# Shaping a minibinder against a PTS IIA subunit

Target, the PTS lactose/cellobiose transporter subunit IIA from Eubacteriales: MADVTKLSECAMQIVTYAGCAKSCYMQALQEAKKGNWELVEPRIKEGEQFYRQAHEQHGEILLNEVNTLEPQITLLMSHAEDQIMAAELVRVLVEELIEIYTNQKGA

Starting minibinder: SPSEMVATVAGEEVVTFIGMIGELKEELAEVRRRLREAREAGDEEEAERLKRKEDILEELLENAPAILKVMIDFFRKAVEKAIKDAQ

Predicted starting complex, target first:
């Protein structure tokens, strides 16, 4: 049976680090808009480090569900699932937008 | 700084969660209203479906104080680390 406290600790890490990843990706986009190209990749890499931390916690919960055959669902965990997917989407969109800005500036 | 960003985002997540609790309380009130209507209409299938929703919402809300305590503890530790790192 799922432990609400332990699940909440994992879910809080997921939502916080996913949020940090989104913030880094948005900061990279802002640096690209300013023309500060040398700062773009470091911000993306910092975001990826945060995303990896969120993803690792998510993987541990999924593995526990498989091993126990019990769903690990709480309100906060449902929110955490949404935030990790949002971070991935933000990264994809930010990278596309940065590429557009780079091509326009390069032209 | 990384630790300042973590503290900021953690604080924002506490606020978001409080909002989610409010939304669930509104949904529970609506489910209870519809459950009364289904019972008065003799719609046993709808009443059973709504009762299951009510039970889920009540369980989610029952756990909310414990979840919020964990989130606030995490936030407090993140703030303490950010202050320490700034010294």
């Amino acid at each position: 049976m799922a432990d609400v406290t332990k699940l909440s600790e994992c879910a809080m890490q997921i939502v916080t680090y996913a949020g940090c990843a989104k913030s880094c990706y948005m900061q990279a986009l802002q640096e690209a808009k300013k023309g500060n190209w040398e700062l773009v990749e470091p911000r993306i890499k910092e975001g990826e480090q945060f995303y990896r931390q969120a993803h690792e916690q998510h993987g541990e919960i999924l593995l526990n569900e498989v091993n126990t055959l019990e769903p690990q669902i709480t309100l906060l965990m449902s929110h955490a699932e949404d935030q990790i997917m949002a971070a991935e989407l933000v990264r994809v969109l930010v990278e596309e937008l940065i590429e557009i800005y780079t091509n326009q500036k390069g032209a | 700084s990384p630790s300042e960003m973590v503290a900021t985002v953690a604080g924002e997540e506490v606020v978001t969660f409080i909002g989610m609790i409010g939304e669930l309380k509104e949904e529970l009130a609506e489910v209870r209203r519809r459950l009364r209507e289904a019972r008065e209409a003799g719609d046993e299938e709808e009443a059973e479906r709504l009762k299951r929703k009510e039970d889920i919402l009540e369980e989610l809300l029952e756990n909310a104080p414990a979840i919020l305590k964990v989130m606030i503890d995490f936030f407090r530790k993140a703030v303490e680390k950010a202050i320490k790192d700034a010294q």

The site is mostly helical. Binder helix 1 meets the target between Val15 and Cys24 and at Phe50, Leu75, Leu76 and His79. Binder helix 2 meets it between Val4 and Thr16 and at Leu76. All structures and binding effects here are computed and would need experimental confirmation.

Every mutation is in the binder. Each candidate is made from, and compared with, the baseline: the best design so far.

## Around target Ser8 and Phe50

Problem: Does Ile67 to Ala undermine what the baseline already does well?

Solution: No, it is predicted to build on it. Ile67 touches target Ser8 and Leu76, while alanine keeps only Leu76. A smaller side chain may let the helix settle more comfortably. Ala67 joins the baseline.

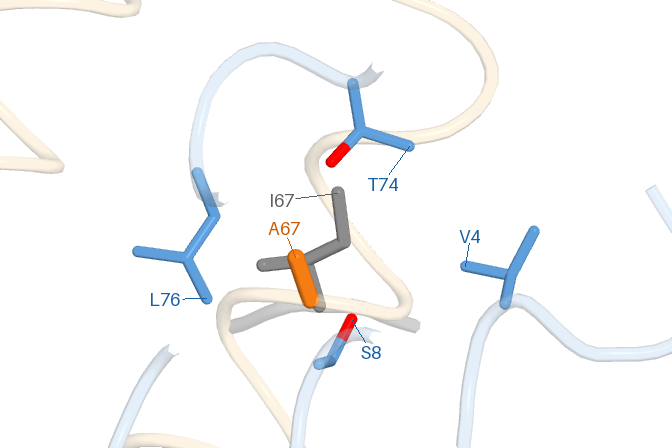
Ile67 to Ala near target Ser8 and Leu76, with the old side chain gray, the new one orange and target residues blue. Only one of the repeated predictions is pictured each time, with dashes for its possible hydrogen bonds; the description keeps to bonds found in a majority of the models.

Problem: Would Val6 to Ile tighten or loosen the grip on the target?

Solution: Neither, the prediction suggests. The longer side chain trades target Cys20 for Tyr17 and still reaches Phe50, apparently an even exchange. Val6 stays.

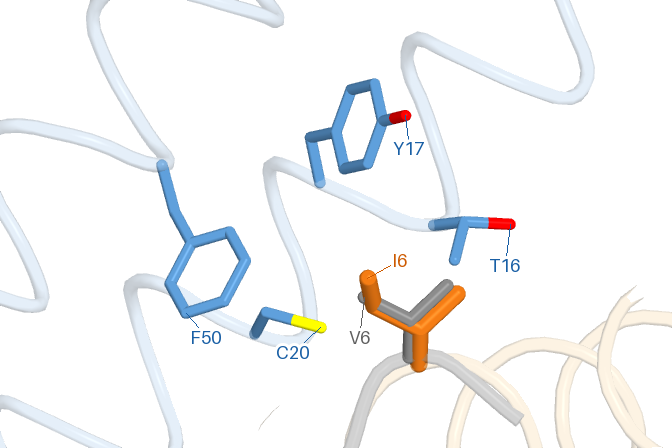
Val6 to Ile near target Tyr17, Cys20 and Phe50.

Problem: Does Met5 to Phe make the design bind better?

Solution: No, predicted binding is worse. The ring keeps target Cys20, Cys24 and Phe50 and adds Ser23, but binder Val6 loses target Cys20. Flexible methionine may fit better than a rigid ring, and it is retained.

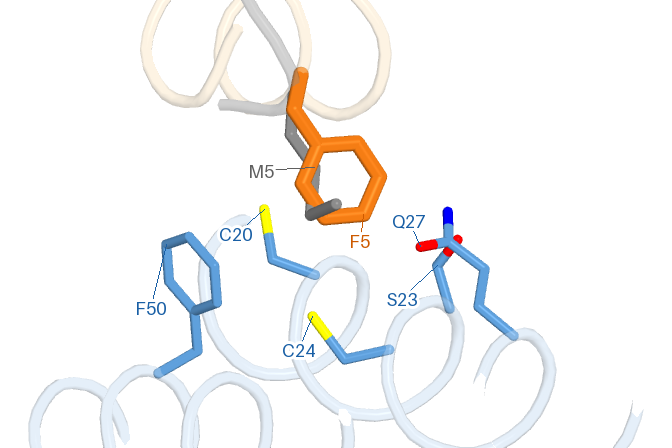
Met5 to Phe near target Cys20, Ser23, Cys24 and Phe50.

## Around target His79 and Leu75

Problem: With Glu13 to Phe and Leu60 to Met, would the binder hold on more firmly?

Solution: No, far less firmly, by prediction. Glu13 touches target Val15 and hydrogen-bonds to target His79, while Leu60 only grazes target Ile73 and Leu75. The candidate cannot be placed reliably and is dropped. Phenylalanine cannot make that hydrogen bond, a plausible cause, though neither mutation is tested alone.

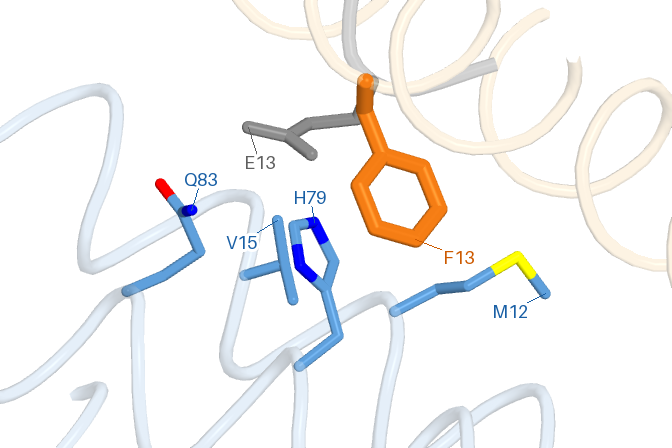
Glu13 to Phe near target Val15 and His79.

Problem: Do Phe17 to Ile and Asn63 to Leu weaken the interaction?

Solution: Yes, the modelled interaction weakens greatly. Residue 17 keeps target Leu76 but exchanges Leu75 for His79, and residue 63 moves from target Val4 to Gln72. Binder Glu59 and Leu60 pick up target Pro71, and binder Ala67 leaves target Leu76 for Gln72. This suggests a shifted binder, with neither mutation singled out. Both are discarded.

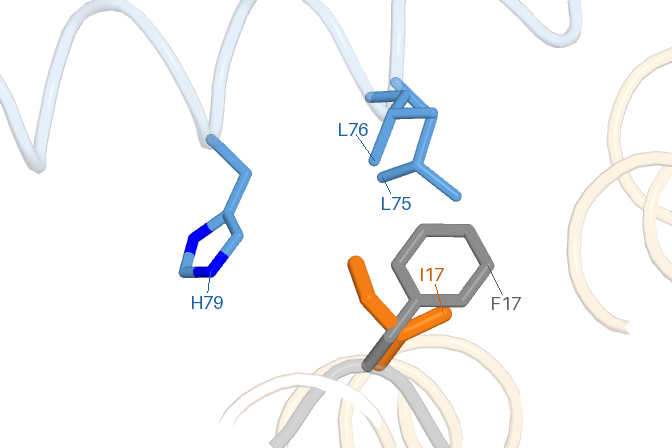
Phe17 to Ile near target Leu75, Leu76 and His79.

## From the target's first helix to Leu75

Problem: Does Val70 to Gln undermine the baseline's hold?

Solution: Yes, it is expected to. Both side chains lie against target Thr5, Ser8 and Glu9, so the contacts do not explain the loss. A compact, nonpolar group may be easier to bury here. Val70 remains.

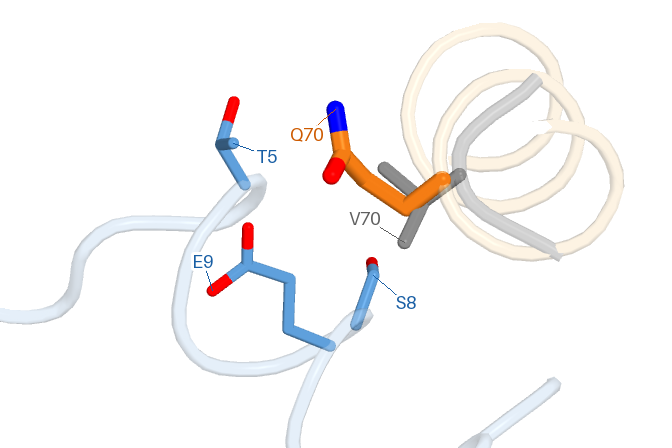
Val70 to Gln near target Thr5, Ser8 and Glu9.

Problem: Would Glu13 to Met with Leu60 to Trp tighten or loosen the grip?

Solution: Loosen it sharply, in the prediction. Met13 still touches target Val15 but loses the hydrogen bond to target His79. Trp60 rests against target Thr74 and Leu75, where leucine made only light contact. The missing bond is a likely cause, although the bulky tryptophan could contribute. Neither is kept.

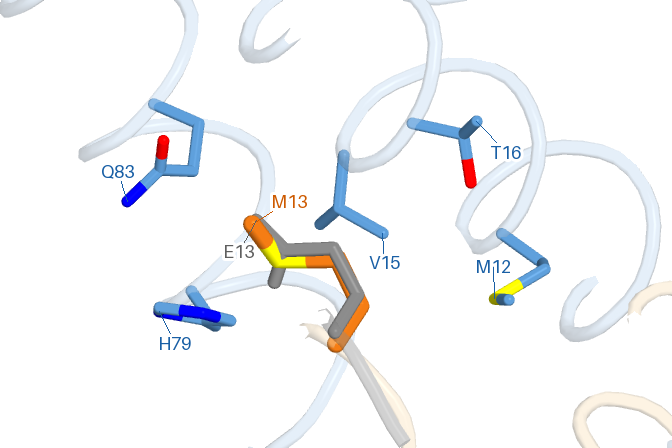
Glu13 to Met near target Val15 and His79.

Problem: Do Leu60 to Met and Ala66 to Ile improve binding?

Solution: Yes, computed binding goes up. Met60 stays peripheral, brushing target Thr74 and Leu75. Ile66 sits against target Val4, which alanine scarcely reaches. That hydrophobic contact may explain the gain, but the credit belongs to the pair, and both enter the baseline.

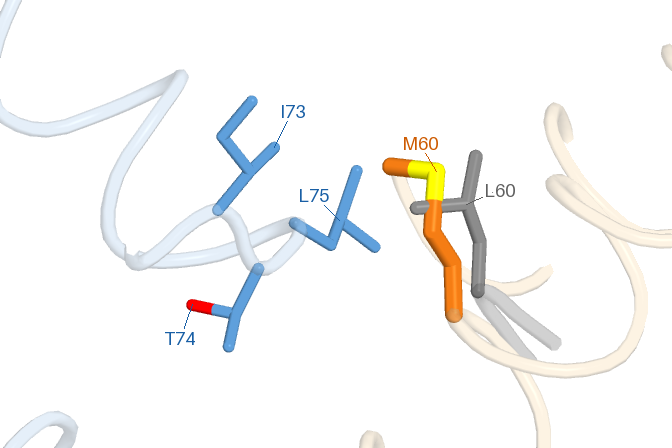
Leu60 to Met near target Ile73, Thr74 and Leu75.

Problem: With Phe17 to Asp, would the binder hold the target more firmly?

Solution: No, the predicted hold is much weaker. Phe17 covers target Leu75 and Leu76, whereas the aspartate candidate has no dependable bound arrangement. A short, charged side chain probably suits these leucines poorly. Phe17 stays.

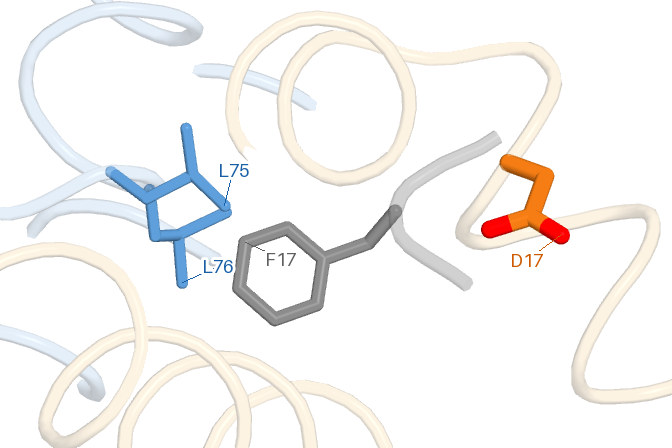
Phe17 to Asp, overlaid on the baseline's pose, near target Leu75 and Leu76.

Problem: Does Met20 to Leu weaken the interaction?

Solution: No, the computed interaction is essentially unaffected. Both residues touch target Leu75 and His79, and their similar size and hydrophobicity seem to serve equally well. The baseline keeps Met20.

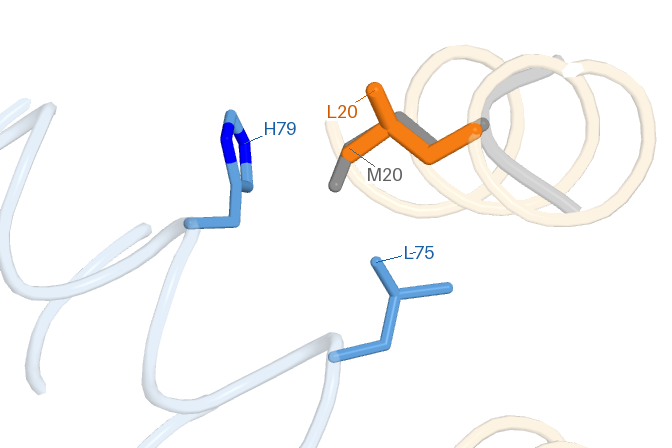
Met20 to Leu near target Leu75 and His79.

Problem: Does Met60 to Tyr undermine what the baseline does well?

Solution: No, it is predicted to keep pace. Tyrosine lies against target Ile73, Thr74 and Leu75, a stretch that methionine only skims. The extra contact brings no evident benefit, so Met60 is retained.

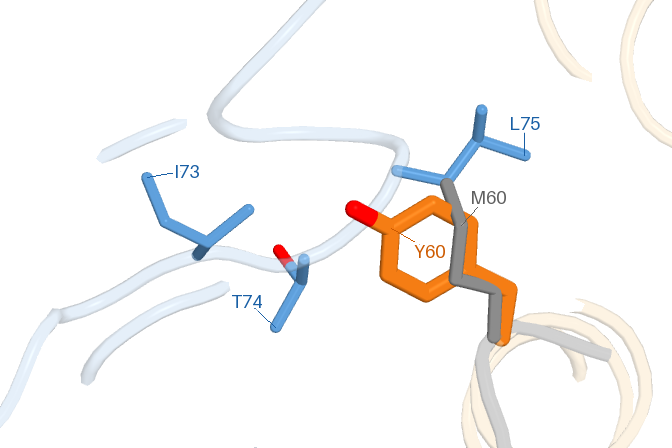
Met60 to Tyr near target Ile73, Thr74 and Leu75.

## Around target Gly19 and Met12

Problem: Would Val9 to His with Met71 to Val tighten or loosen the grip?

Solution: Loosen it greatly, as modelled. Val9 sits on target Thr16, Gly19 and Cys20. Histidine keeps the latter two and hydrogen-bonds to the target's Gly19 backbone and Ser23. Val71, like methionine, touches target Met12 and Leu76. Elsewhere, binder Glu13 gains target Met12, binder Thr16 gains target His79, and binder Ala67 loses target Leu76.

Crowding at position 9 or poorer filling at 71 could outweigh the new bonds. Neither mutation is carried forward.

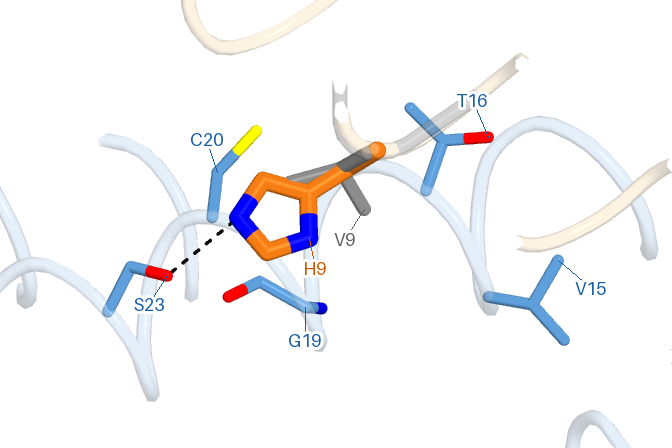
Val9 to His near target Thr16, Gly19, Cys20 and Ser23.

## Beside target Leu75

Problem: Does Met60 to Gln make the design bind better?

Solution: Yes, predicted binding rises. Methionine brushes target Thr74 and Leu75, glutamine brushes only the latter, and binder Leu24 loses its contact with that leucine. These contacts do not account for the gain, though a polar group may suit this edge. Gln60 joins the baseline.

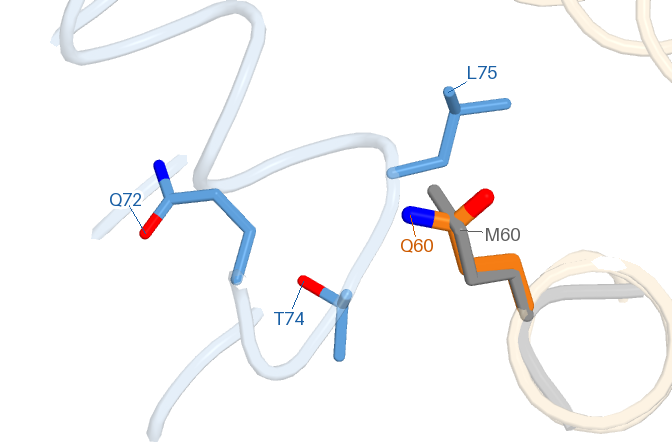
Met60 to Gln near target Gln72, Thr74 and Leu75.

Problem: Given Met20 to Tyr, would the binder hold on more firmly?

Solution: No, less firmly, according to the prediction. Tyrosine touches target His79 and adds a hydrogen bond to it, but gives up target Leu75. Binder Leu24 regains that leucine, while binder Ala67 loses target Leu76. The large ring may disturb more packing than its bond repays. Met20 stays.

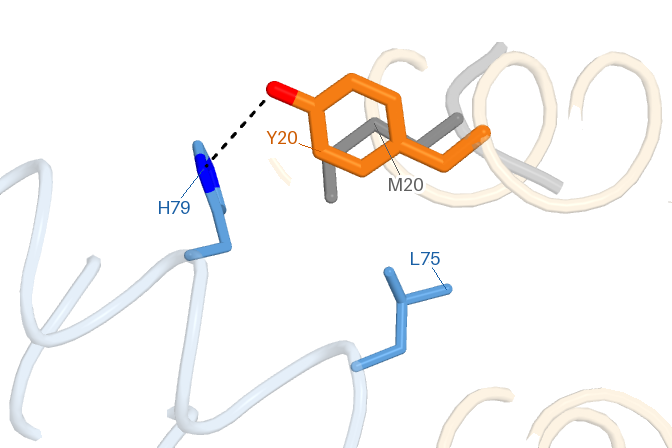
Met20 to Tyr near target Leu75 and His79.

## From target Val4 to Thr16

Problem: Does Asn63 to Glu weaken the interaction?

Solution: No, the modelled interaction is about the same. Glutamate touches target Val4 just as asparagine does, and its charge appears to be tolerated. Asn63 remains.

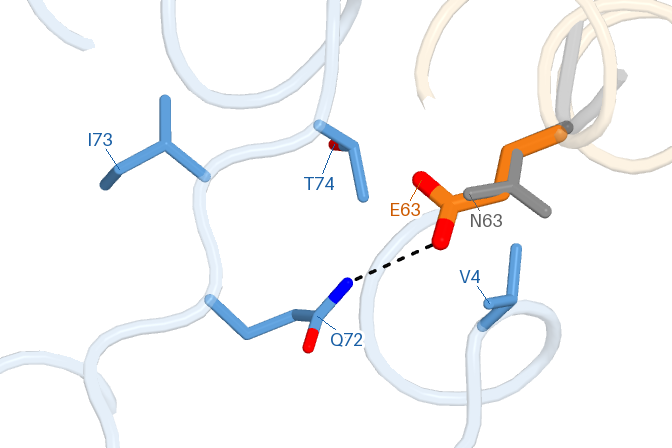
Asn63 to Glu near target Val4, Gln72 and Thr74.

Problem: Does Asn63 to Ser undermine the baseline's hold?

Solution: No, it is expected to keep pace. Serine also preserves the contact with target Val4, suggesting that polar side chains of several lengths fit here. The baseline is unchanged.

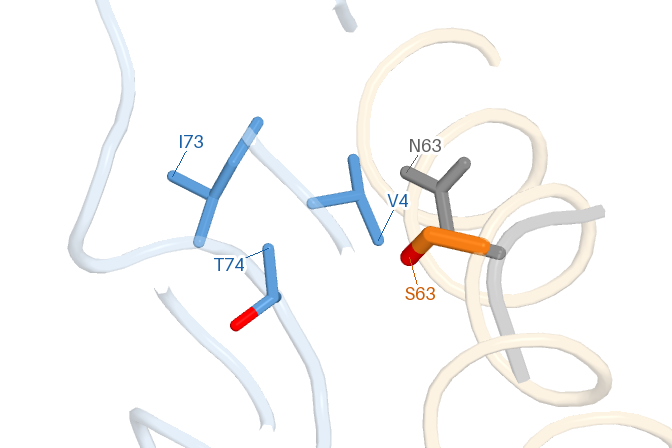
Asn63 to Ser near target Val4, Ile73 and Thr74.

Problem: Would Ala10 to Tyr tighten or loosen the grip?

Solution: Loosen it severely, by prediction. Ala10 lies just within reach of target Met12 and Thr16, and with tyrosine no trustworthy placement emerges. There is probably too little room between the helices for a ring. Ala10 is kept.

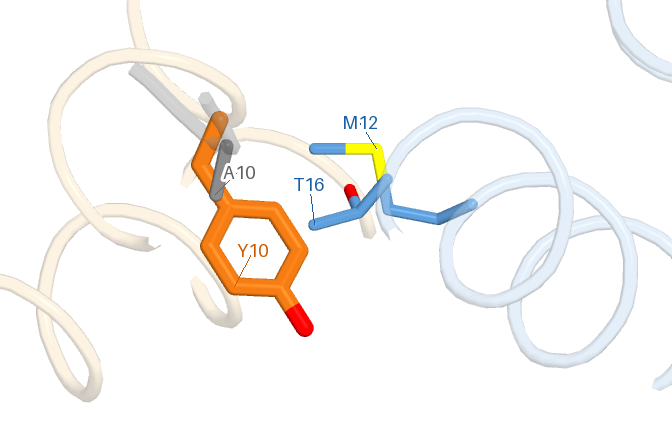
Ala10 to Tyr near target Met12 and Thr16.

Problem: Does Ile66 to Phe improve binding?

Solution: No, computed binding falls. Isoleucine rests on target Val4, while phenylalanine finds no consistent contact with the target. Shape seems to matter here as well as hydrophobicity. Ile66 stays.

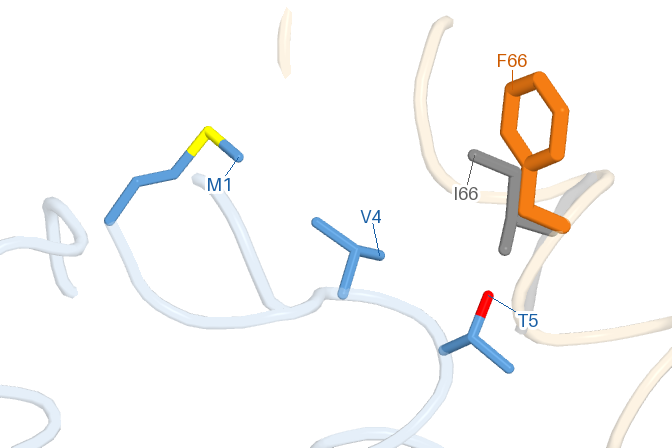
Ile66 to Phe near target Met1, Val4 and Thr5.

## The whole interface

The best design overall carries Leu60 to Gln, Ala66 to Ile and Ile67 to Ala, all on helix 2, and is predicted to bind far better than the start.

Its sequence: SPSEMVATVAGEEVVTFIGMIGELKEELAEVRRRLREAREAGDEEEAERLKRKEDILEEQLENAPIALKVMIDFFRKAVEKAIKDAQ

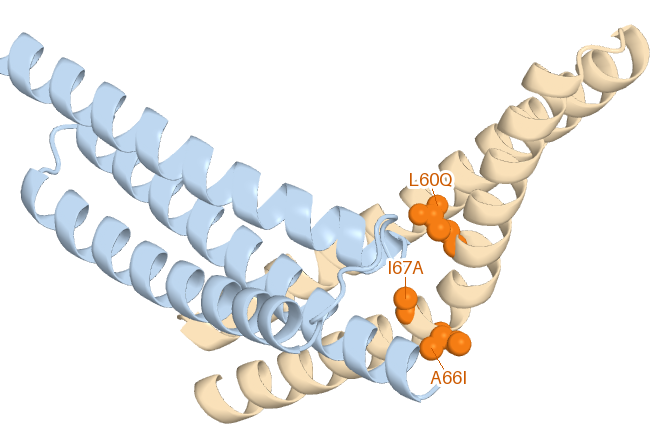
The final complex, with the target pale blue, the binder pale orange and side chains that differ from the start as orange spheres.

On binder helix 1, the predictions favor Phe17 against target Leu75 and Leu76, flexible Met5, small Ala10, valine or isoleucine at 6, and methionine or leucine at 20. Paired mutations also support keeping compact Val9 and the hydrogen bond from Glu13 to target His79.

On binder helix 2, they favor small Ala67, nonpolar Val70, Ile66 against target Val4, and glutamine at peripheral position 60. Position 63 accepts asparagine, glutamate or serine. Binder Met71 and Phe74 cover target Met12, although the first is changed only in a pair and the second is untested.

The predictions argue against aromatic rings at binder positions 5, 10, 20 and 66, aspartate at 17 and glutamine at 70. They also disfavor gaining a hydrogen bond at the expense of existing packing.